Biochemist: What is the starting design, and how does it sit on its target?

Structural biologist: It is a 93-residue minibinder against a Band 7 domain-containing protein from Protostomia.

Target: MTLQVESPCVYTSQGVPISVTGIAQVKIQGQNEDMLLTACEQFLGKQESEIQHIALVTLEGHQRAIMGSMTVEEIYKDRKKFSKQVFEVASSDLVNMGITVVSYTLKDIRDEE

Starting binder: SEQALRFGKWLAEAFVELLLEAIERGNPDVILRVLRRAIEFHERKRRENPRVARRFRRRLRENRRAFERALRRFGDDPEVAAAFRRLLRIADQ

In silico complex, binder last:
Amino acid sequence: MTLQVESPCVYTSQGVPISVTGIAQVKIQGQNEDMLLTACEQFLGKQESEIQHIALVTLEGHQRAIMGSMTVEEIYKDRKKFSKQVFEVASSDLVNMGITVVSYTLKDIRDEE
Amino acid sequence: SEQALRFGKWLAEAFVELLLEAIERGNPDVILRVLRRAIEFHERKRRENPRVARRFRRRLRENRRAFERALRRFGDDPEVAAAFRRLLRIADQ
Repeated sequence: MTLQVESPCVYTSQGVPISVTGIAQVKIQGQNEDMLLTACEQFLGKQESEIQHIALVTLEGHQRAIMGSMTVEEIYKDRKKFSKQVFEVASSDLVNMGITVVSYTLKDIRDEE
Repeated sequence: SEQALRFGKWLAEAFVELLLEAIERGNPDVILRVLRRAIEFHERKRRENPRVARRFRRRLRENRRAFERALRRFGDDPEVAAAFRRLLRIADQ
């Protein structure tokens, strides 16, 4: 499943406001029996809007945190570094919800004034 | 909202995938636990969001042969057999 991850008007480490759109590909975590059962419990206990909200807020939160830790130049010039950091942190959190991040890609960067 | 509905349909399909994964791994205790949760998921969604429940039933029907094989393979346990039979009845609703 494809999730669009929006972070509008976020201040970089230099205090420069930018907006970022990321694209995350996600799937259900099923690497072992404990993870299967954990995924079932997470999905059973919540409504669809709650699960969607938690997944997107988690992705958006990590995207914002990484934006705030980098300079504008790093984000524009080294999109690979940005994408890798978001992917790694988001993957570790979402696995606890039974969700595997397959990929994360920086789609768009916008200057804010 | 339309995005929440798409997410709900994806979760319904993901639940069927988790059940197929449990069957492939072949642990009867895990299979039974996942079966019971899948059945309860349908019972909740039938009331809360009929479109999600319908997607779940459709995905069950698409995989009917796999569930019928699993019933033959694991059906020596009467609780597992009963759970698979209930799942197959749900598919036909």

The binder's first two helices lie against a mostly helical face of the target, with the first also reaching the neighboring strands. All structures and binding outcomes here are computed predictions, not measurements. Each step mutates the parent, the best binder so far.

Biochemist: Take F15V. Phe15, in binder helix 1, rests against target Cys40 and Phe43. Is the variant a stronger or weaker binder?

Structural biologist: Weaker, by prediction, so the parent stays. No reliable bound arrangement emerges; valine may be too short to fill the ring's place.

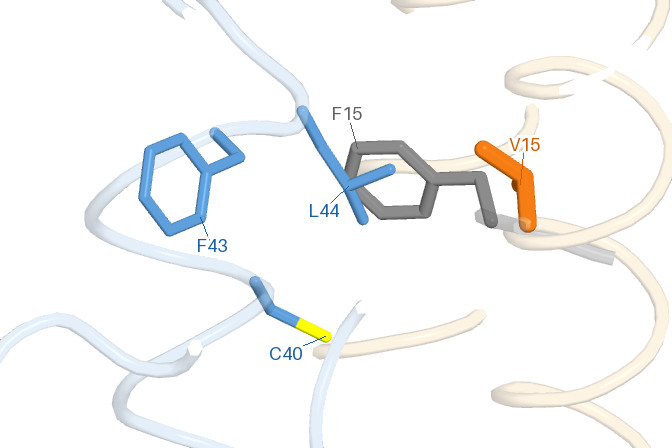
F15V near target Cys40, Phe43 and Leu44, with the old side chain gray, the new one orange and target residues blue. These views use one predicted model apiece and draw its polar contacts as dashes; some don't hold up in repeat predictions, and the text doesn't count them.

Biochemist: In A4L/R37Y, Ala4 in helix 1 touches target Ser49, while Arg37 in helix 2 lies along target Cys40 and Leu44 and forms a salt bridge with Glu41. Is it worth pursuing?

Structural biologist: Yes, it is predicted to bind better and becomes the parent. Leu4 adds target Glu48, and Tyr37 keeps arginine's neighbors while hydrogen-bonding to Glu41. Burying more nonpolar surface may help, but neither mutation can take the credit alone.

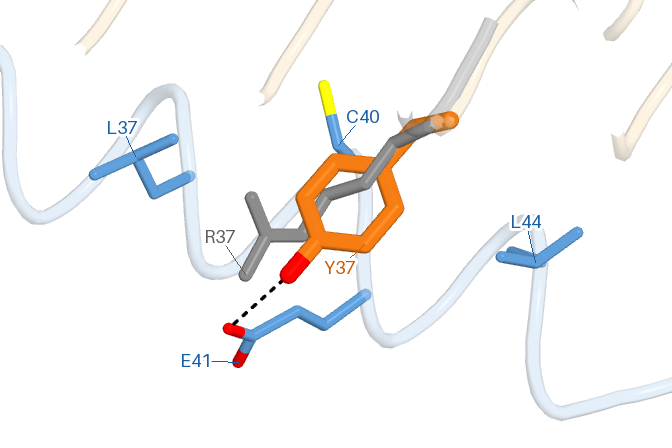
R37Y beside target Cys40, Glu41 and Leu44.

Biochemist: Glu40 in helix 2 leans on target Leu44. Does binding rise after E40L?

Structural biologist: No, predicted binding stays flat, and Glu40 remains. Leucine meets the same target residue, so extra hydrophobicity apparently adds little here.

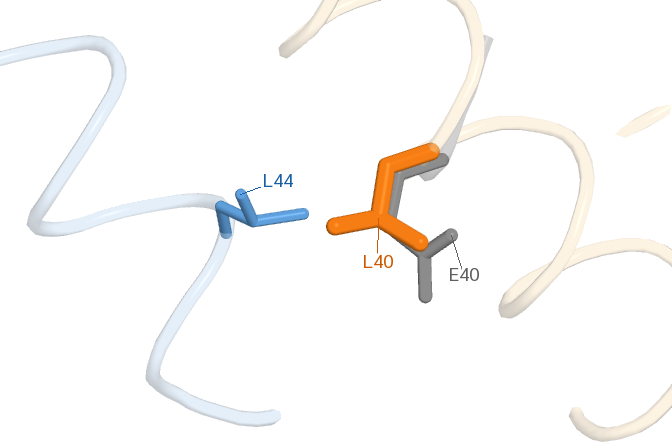
E40L next to target Leu44.

Biochemist: In F7L/R33S, Phe7 in helix 1 contacts target Met1, Leu3, Ile51 and Gln52; Arg33 in helix 2 contacts target Leu37 and pairs with Glu41. An improvement or a liability?

Structural biologist: A predicted liability, so both are dropped. Leu7 gains target Glu48 but loses Leu3 and Ile51, while Ser33 gives up the salt bridge and only grazes Leu37. Either loss could matter.

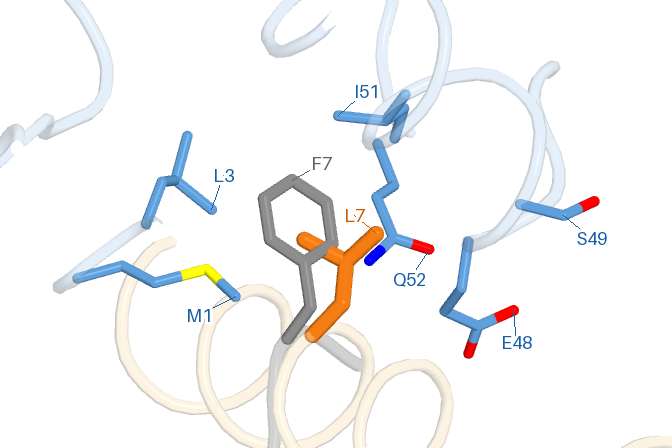
F7L among target Met1, Leu3, Ile51 and Gln52.

Biochemist: Leu11 in helix 1 meets target Phe43 and Glu48. Is L11I stronger or weaker?

Structural biologist: Stronger in the prediction, making it the new parent. Ile11 retains only target Phe43, and binder Arg6 leaves target Met1, so the contacts don't explain the gain.

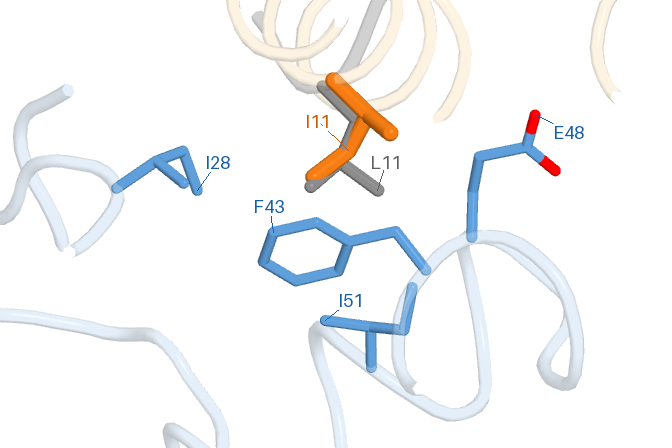
L11I near target Phe43, Glu48 and Ile51.

Biochemist: What about L18V/R44W? Leu18 in helix 1 nestles among target Ile28, Leu36, Ala39 and Cys40. Arg44 in helix 2 touches target Leu44 and hydrogen-bonds to its backbone. Worth pursuing?

Structural biologist: No, it is expected to bind worse, and the parent stands. Val18 no longer reaches target Ala39, and Trp44 trades the hydrogen bond for contact with target Lys46 and Gln47. Looser packing or the missing bond could be responsible.

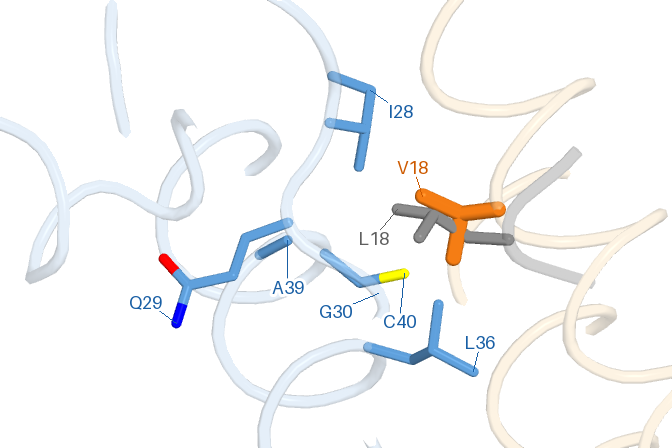
L18V among target Ile28, Leu36, Ala39 and Cys40.

Biochemist: In E21S/F41D, Glu21 in helix 1 touches target Leu36, and Phe41 in helix 2 just brushes target Leu44. Does binding rise?

Structural biologist: No, predicted binding falls sharply; neither is kept. Ser21 hydrogen-bonds to the backbone of target Gly30, Asp41 has no stable partner, and binder Leu18, Ala22 and Val34 each lose some target contact. Phe41 might support the binder's own fold, though the pair leaves that unresolved.

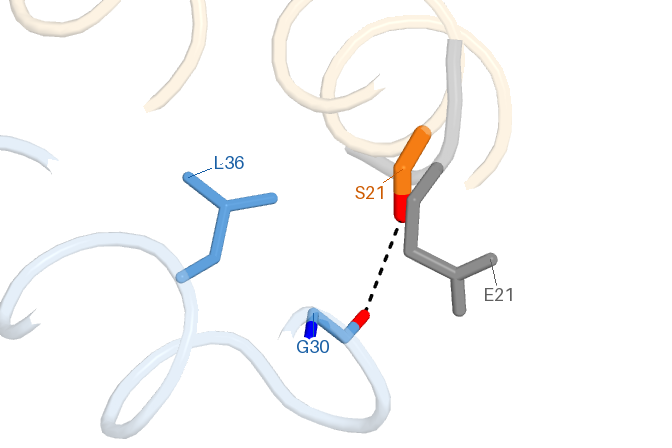
E21S near target Gly30 and Leu36.

Biochemist: Glu48 in binder helix 2 only skims target Gln47. Does E48R help or hurt?

Structural biologist: Neither; it is computed to be neutral and is set aside. Arg48 finds no lasting target contact, which probably explains why reversing the charge matters so little.

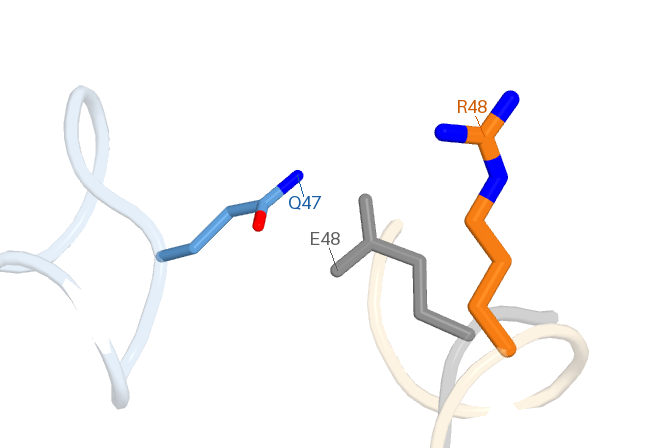
E48R near target Gln47.

Biochemist: Trp10 in helix 1 covers target Met1, Val26, Lys27 and Ile28. Is W10D stronger or weaker?

Structural biologist: Far weaker, by prediction, so Trp10 stays. Asp10 reaches only target Met1. A small, charged side chain presumably cannot replace a broad ring over these largely nonpolar strands.

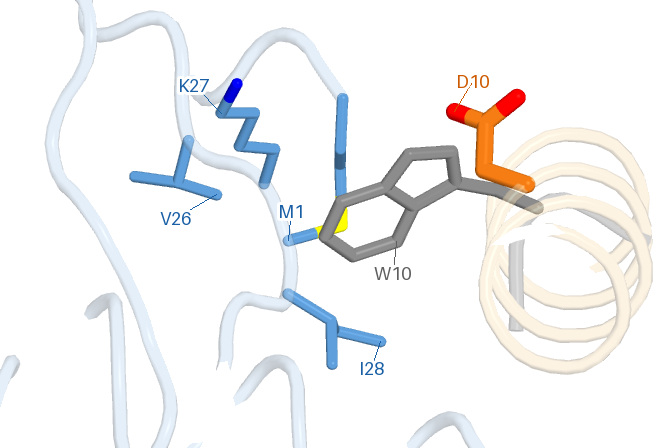
W10D against target Met1, Val26, Lys27 and Ile28.

Biochemist: In this parent, Phe7 contacts target Met1, Glu48, Ile51 and Gln52. Is F7I worth pursuing?

Structural biologist: Not for binding, which is predicted to be about unchanged, so the parent stays. Ile7 loses target Ile51, but binder Leu4 gains target Gln52 and binder Phe15 gains target Leu44, perhaps compensating. A ring is apparently not essential here.

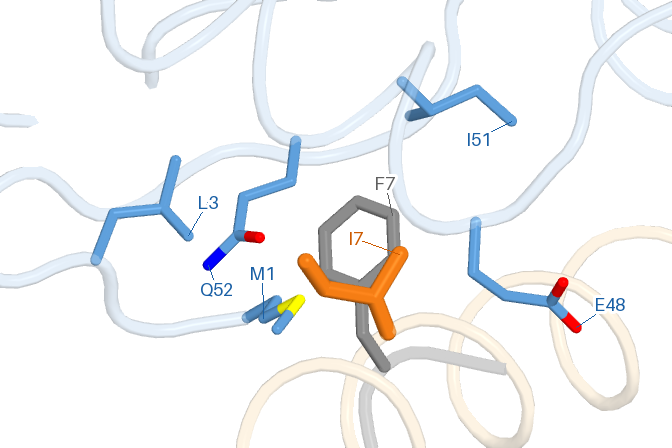
F7I among target Met1, Glu48, Ile51 and Gln52.

Biochemist: Consider L18W/V52L. Leu18 sits among target Ile28, Leu36, Ala39 and Cys40, and Val52 in helix 3 grazes target Glu48. Does binding rise?

Structural biologist: No, it falls in the prediction, and both are discarded. Trp18 adds target Phe43 and Leu52 settles against target Glu48, yet binder Ala22 leaves target Leu36 and binder Arg33 loses its salt bridge. The large ring may displace its neighbors, though V52L could contribute.

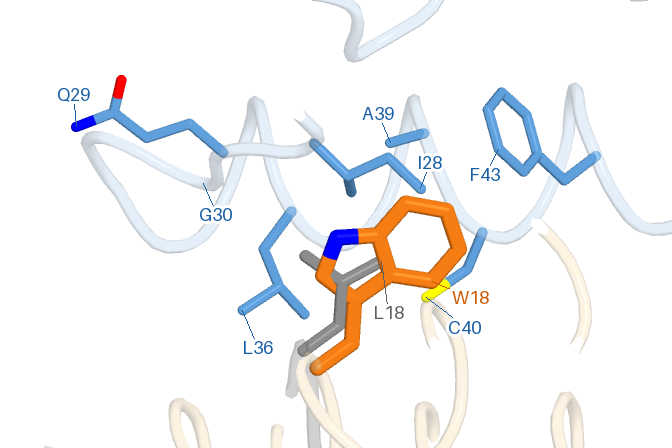
L18W among target Ile28, Leu36, Ala39, Cys40 and Phe43.

Biochemist: And L18R alone, in that same pocket: an improvement or a liability?

Structural biologist: A predicted liability, so Leu18 stays. Arg18 hydrogen-bonds to the backbone of target Ile28 but loses Ala39, while binder Phe15, Glu21 and Ala22 also shed contacts. The pocket seems to suit a medium-sized, uncharged side chain.

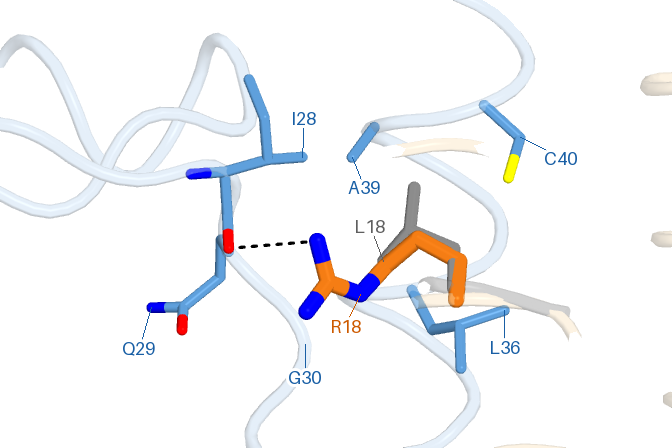
L18R among target Ile28, Leu36, Ala39 and Cys40.

Biochemist: Gly8 in helix 1 hardly reaches target Glu48. Is G8K stronger or weaker?

Structural biologist: Neither; it is modelled about on par with the parent, which stays. Lys8 lies against target Glu48 without forming a salt bridge, and gains and losses elsewhere may cancel.

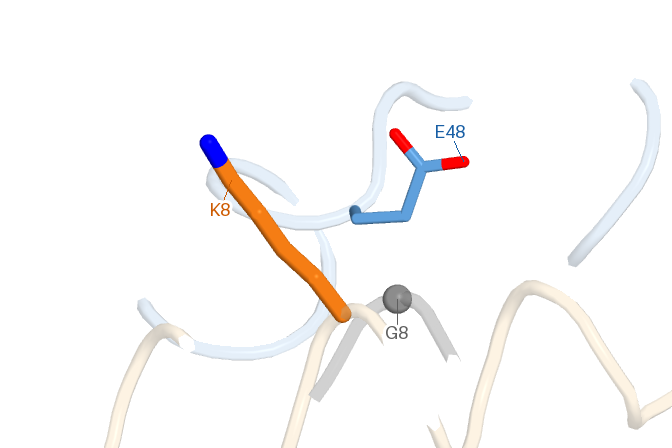
G8K beside target Glu48.

Biochemist: Ala14 in helix 1 sits against target Ile28. Is A14D worth pursuing?

Structural biologist: No, it is predicted to bind much worse and is dropped. The complex has no dependable arrangement, plausibly because burying a carboxylate against isoleucine costs too much.

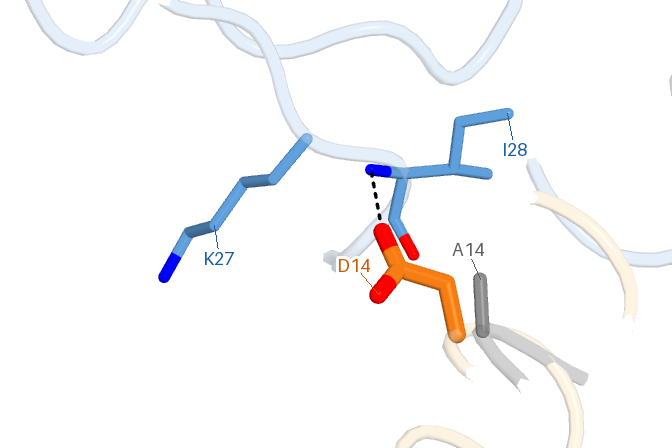
A14D near target Lys27 and Ile28.

Biochemist: F7W replaces the ring touching target Met1, Glu48, Ile51 and Gln52. Does binding rise?

Structural biologist: Yes, predicted binding rises, and this becomes the parent. Trp7 gives up target Glu48 but adds Leu3 and Ala55, while binder Arg6 touches target Met1 and hydrogen-bonds to the Thr2 backbone. The larger ring probably spans the nonpolar surface between target strand and helix more fully.

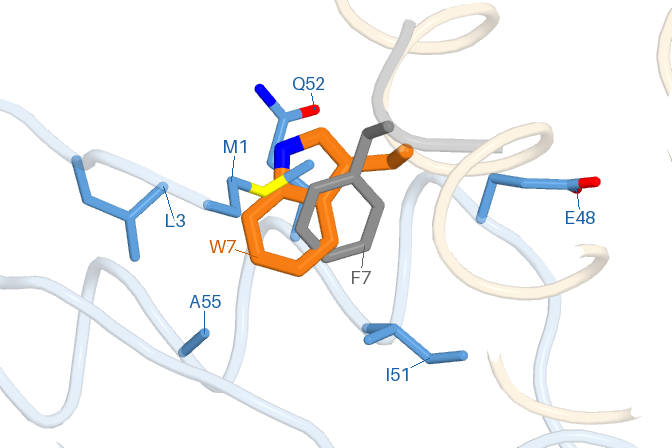
F7W among target Met1, Leu3, Ile51, Gln52 and Ala55.

Biochemist: In I11M/A14S, Ile11 now contacts target Phe43, Glu48 and Ile51, and Ala14 contacts target Ile28. Does the pair help or hurt?

Structural biologist: It improves predicted binding, and both are carried forward. Met11 and Ser14 keep the same partners, while binder Trp10 shifts from target Ile28 to Phe43 and binder Arg25 regains a hydrogen bond to the target Gly30 backbone. Flexible methionine may fit more snugly, and serine is small and uncharged, but their contributions can't be separated.

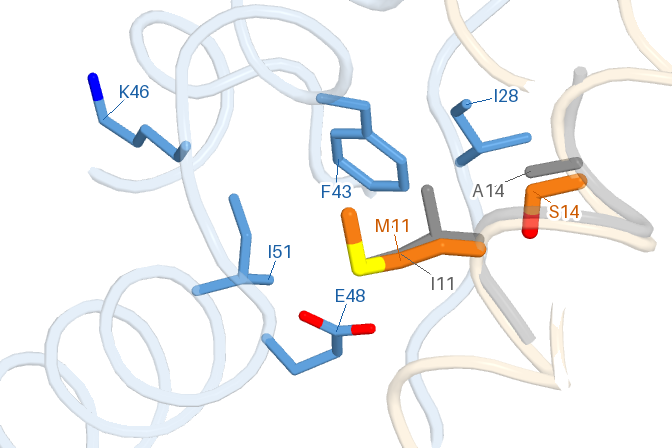
I11M/A14S near target Ile28, Phe43, Glu48 and Ile51.

Biochemist: Trp7 spans target Met1, Leu3, Ile51, Gln52 and Ala55. Is W7Q stronger or weaker?

Structural biologist: It is computed to be far weaker, so Trp7 stays. Gln7 hydrogen-bonds to target Gln52 and the Ser49 backbone but abandons the nonpolar partners, and binder Arg6 loses its hold. Those bonds apparently cannot repay the lost hydrophobic burial.

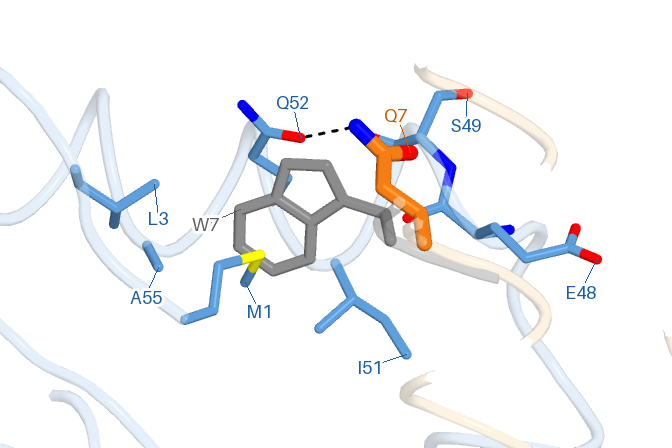
W7Q near target Met1, Leu3, Ser49, Ile51 and Gln52.

Biochemist: In S14Q/N27D, Ser14 touches target Ile28, and Asn27, in the loop after helix 1, hydrogen-bonds to target Glu33. Worth pursuing?

Structural biologist: No, it is expected to bind worse, and the parent stands. Gln14 adds a hydrogen bond to the target Ile28 backbone, but Asp27 puts a negative charge near target Glu33. Repulsion is a plausible cause, as is crowding at position 14.

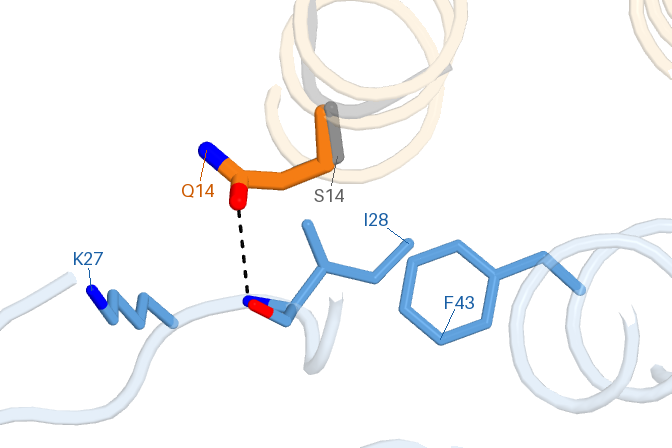
S14Q near target Lys27, Ile28 and Phe43.

Biochemist: In A22L/V34A, Ala22 in helix 1 touches target Leu36, and Val34 in helix 2 touches target Leu36 and Cys40. Does binding rise?

Structural biologist: No, predicted binding falls steeply, and neither is kept. Leu22 adds target Glu33, Ala34 only brushes target Leu37 and Cys40, and binder Arg25 loses its bond to the target Gln31 backbone. Added bulk at one position and a gap at the other could each upset the fit.

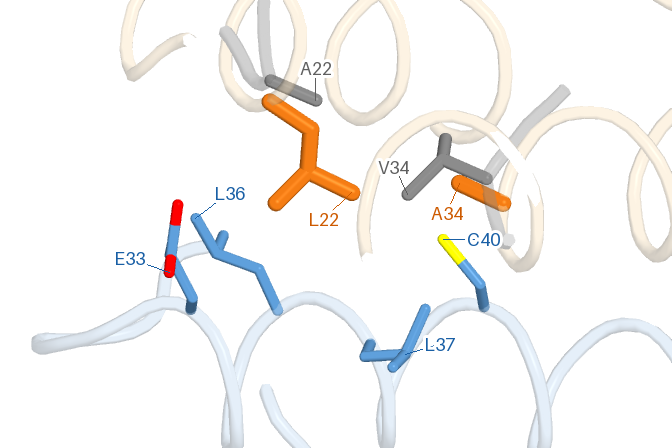
A22L/V34A near target Glu33, Leu36, Leu37 and Cys40.

Biochemist: Which design is best overall?

Structural biologist: The one carrying A4L/F7W/L11M/A14S/R37Y. It is predicted to bind far better than the start, with a confidently modelled interface.

Final binder: SEQLLRWGKWMAESFVELLLEAIERGNPDVILRVLRYAIEFHERKRRENPRVARRFRRRLRENRRAFERALRRFGDDPEVAAAFRRLLRIADQ

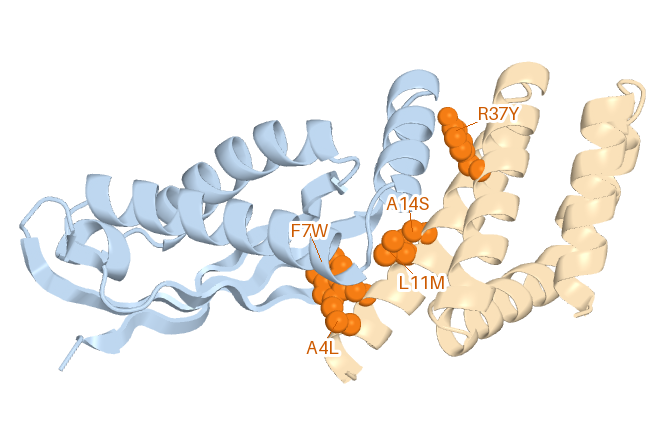
The final complex, with the target pale blue, the binder pale orange and side chains that differ from the start as orange spheres.

Biochemist: So what does this target want from a binder?

Structural biologist: The predictions favor a largely hydrophobic face on binder helix 1. That means tryptophan at 7 between target Leu3 and Ile51, tryptophan at 10 over the target's strands, and methionine or isoleucine at 11 and phenylalanine at 15 against target Phe43. Position 14 suits something small and uncharged beside target Ile28, and 18 suits leucine between target Ile28 and Leu36.

Around that core, they favor Leu4 with Tyr37 and Ala22 with Val34, each assessed only as a pair. Binder Arg25, Asn27, Arg33 and Arg44 supply polar contacts in the best model, while the substitutions at binder positions 8, 40 and 48 make little difference.

They disfavor charge at 10, 14 or 18, shrinking Phe15, and trading the ring at 7 for glutamine's hydrogen bonds. Less certainly, they argue against resizing Leu18, removing Phe41 or placing an acid beside target Glu33.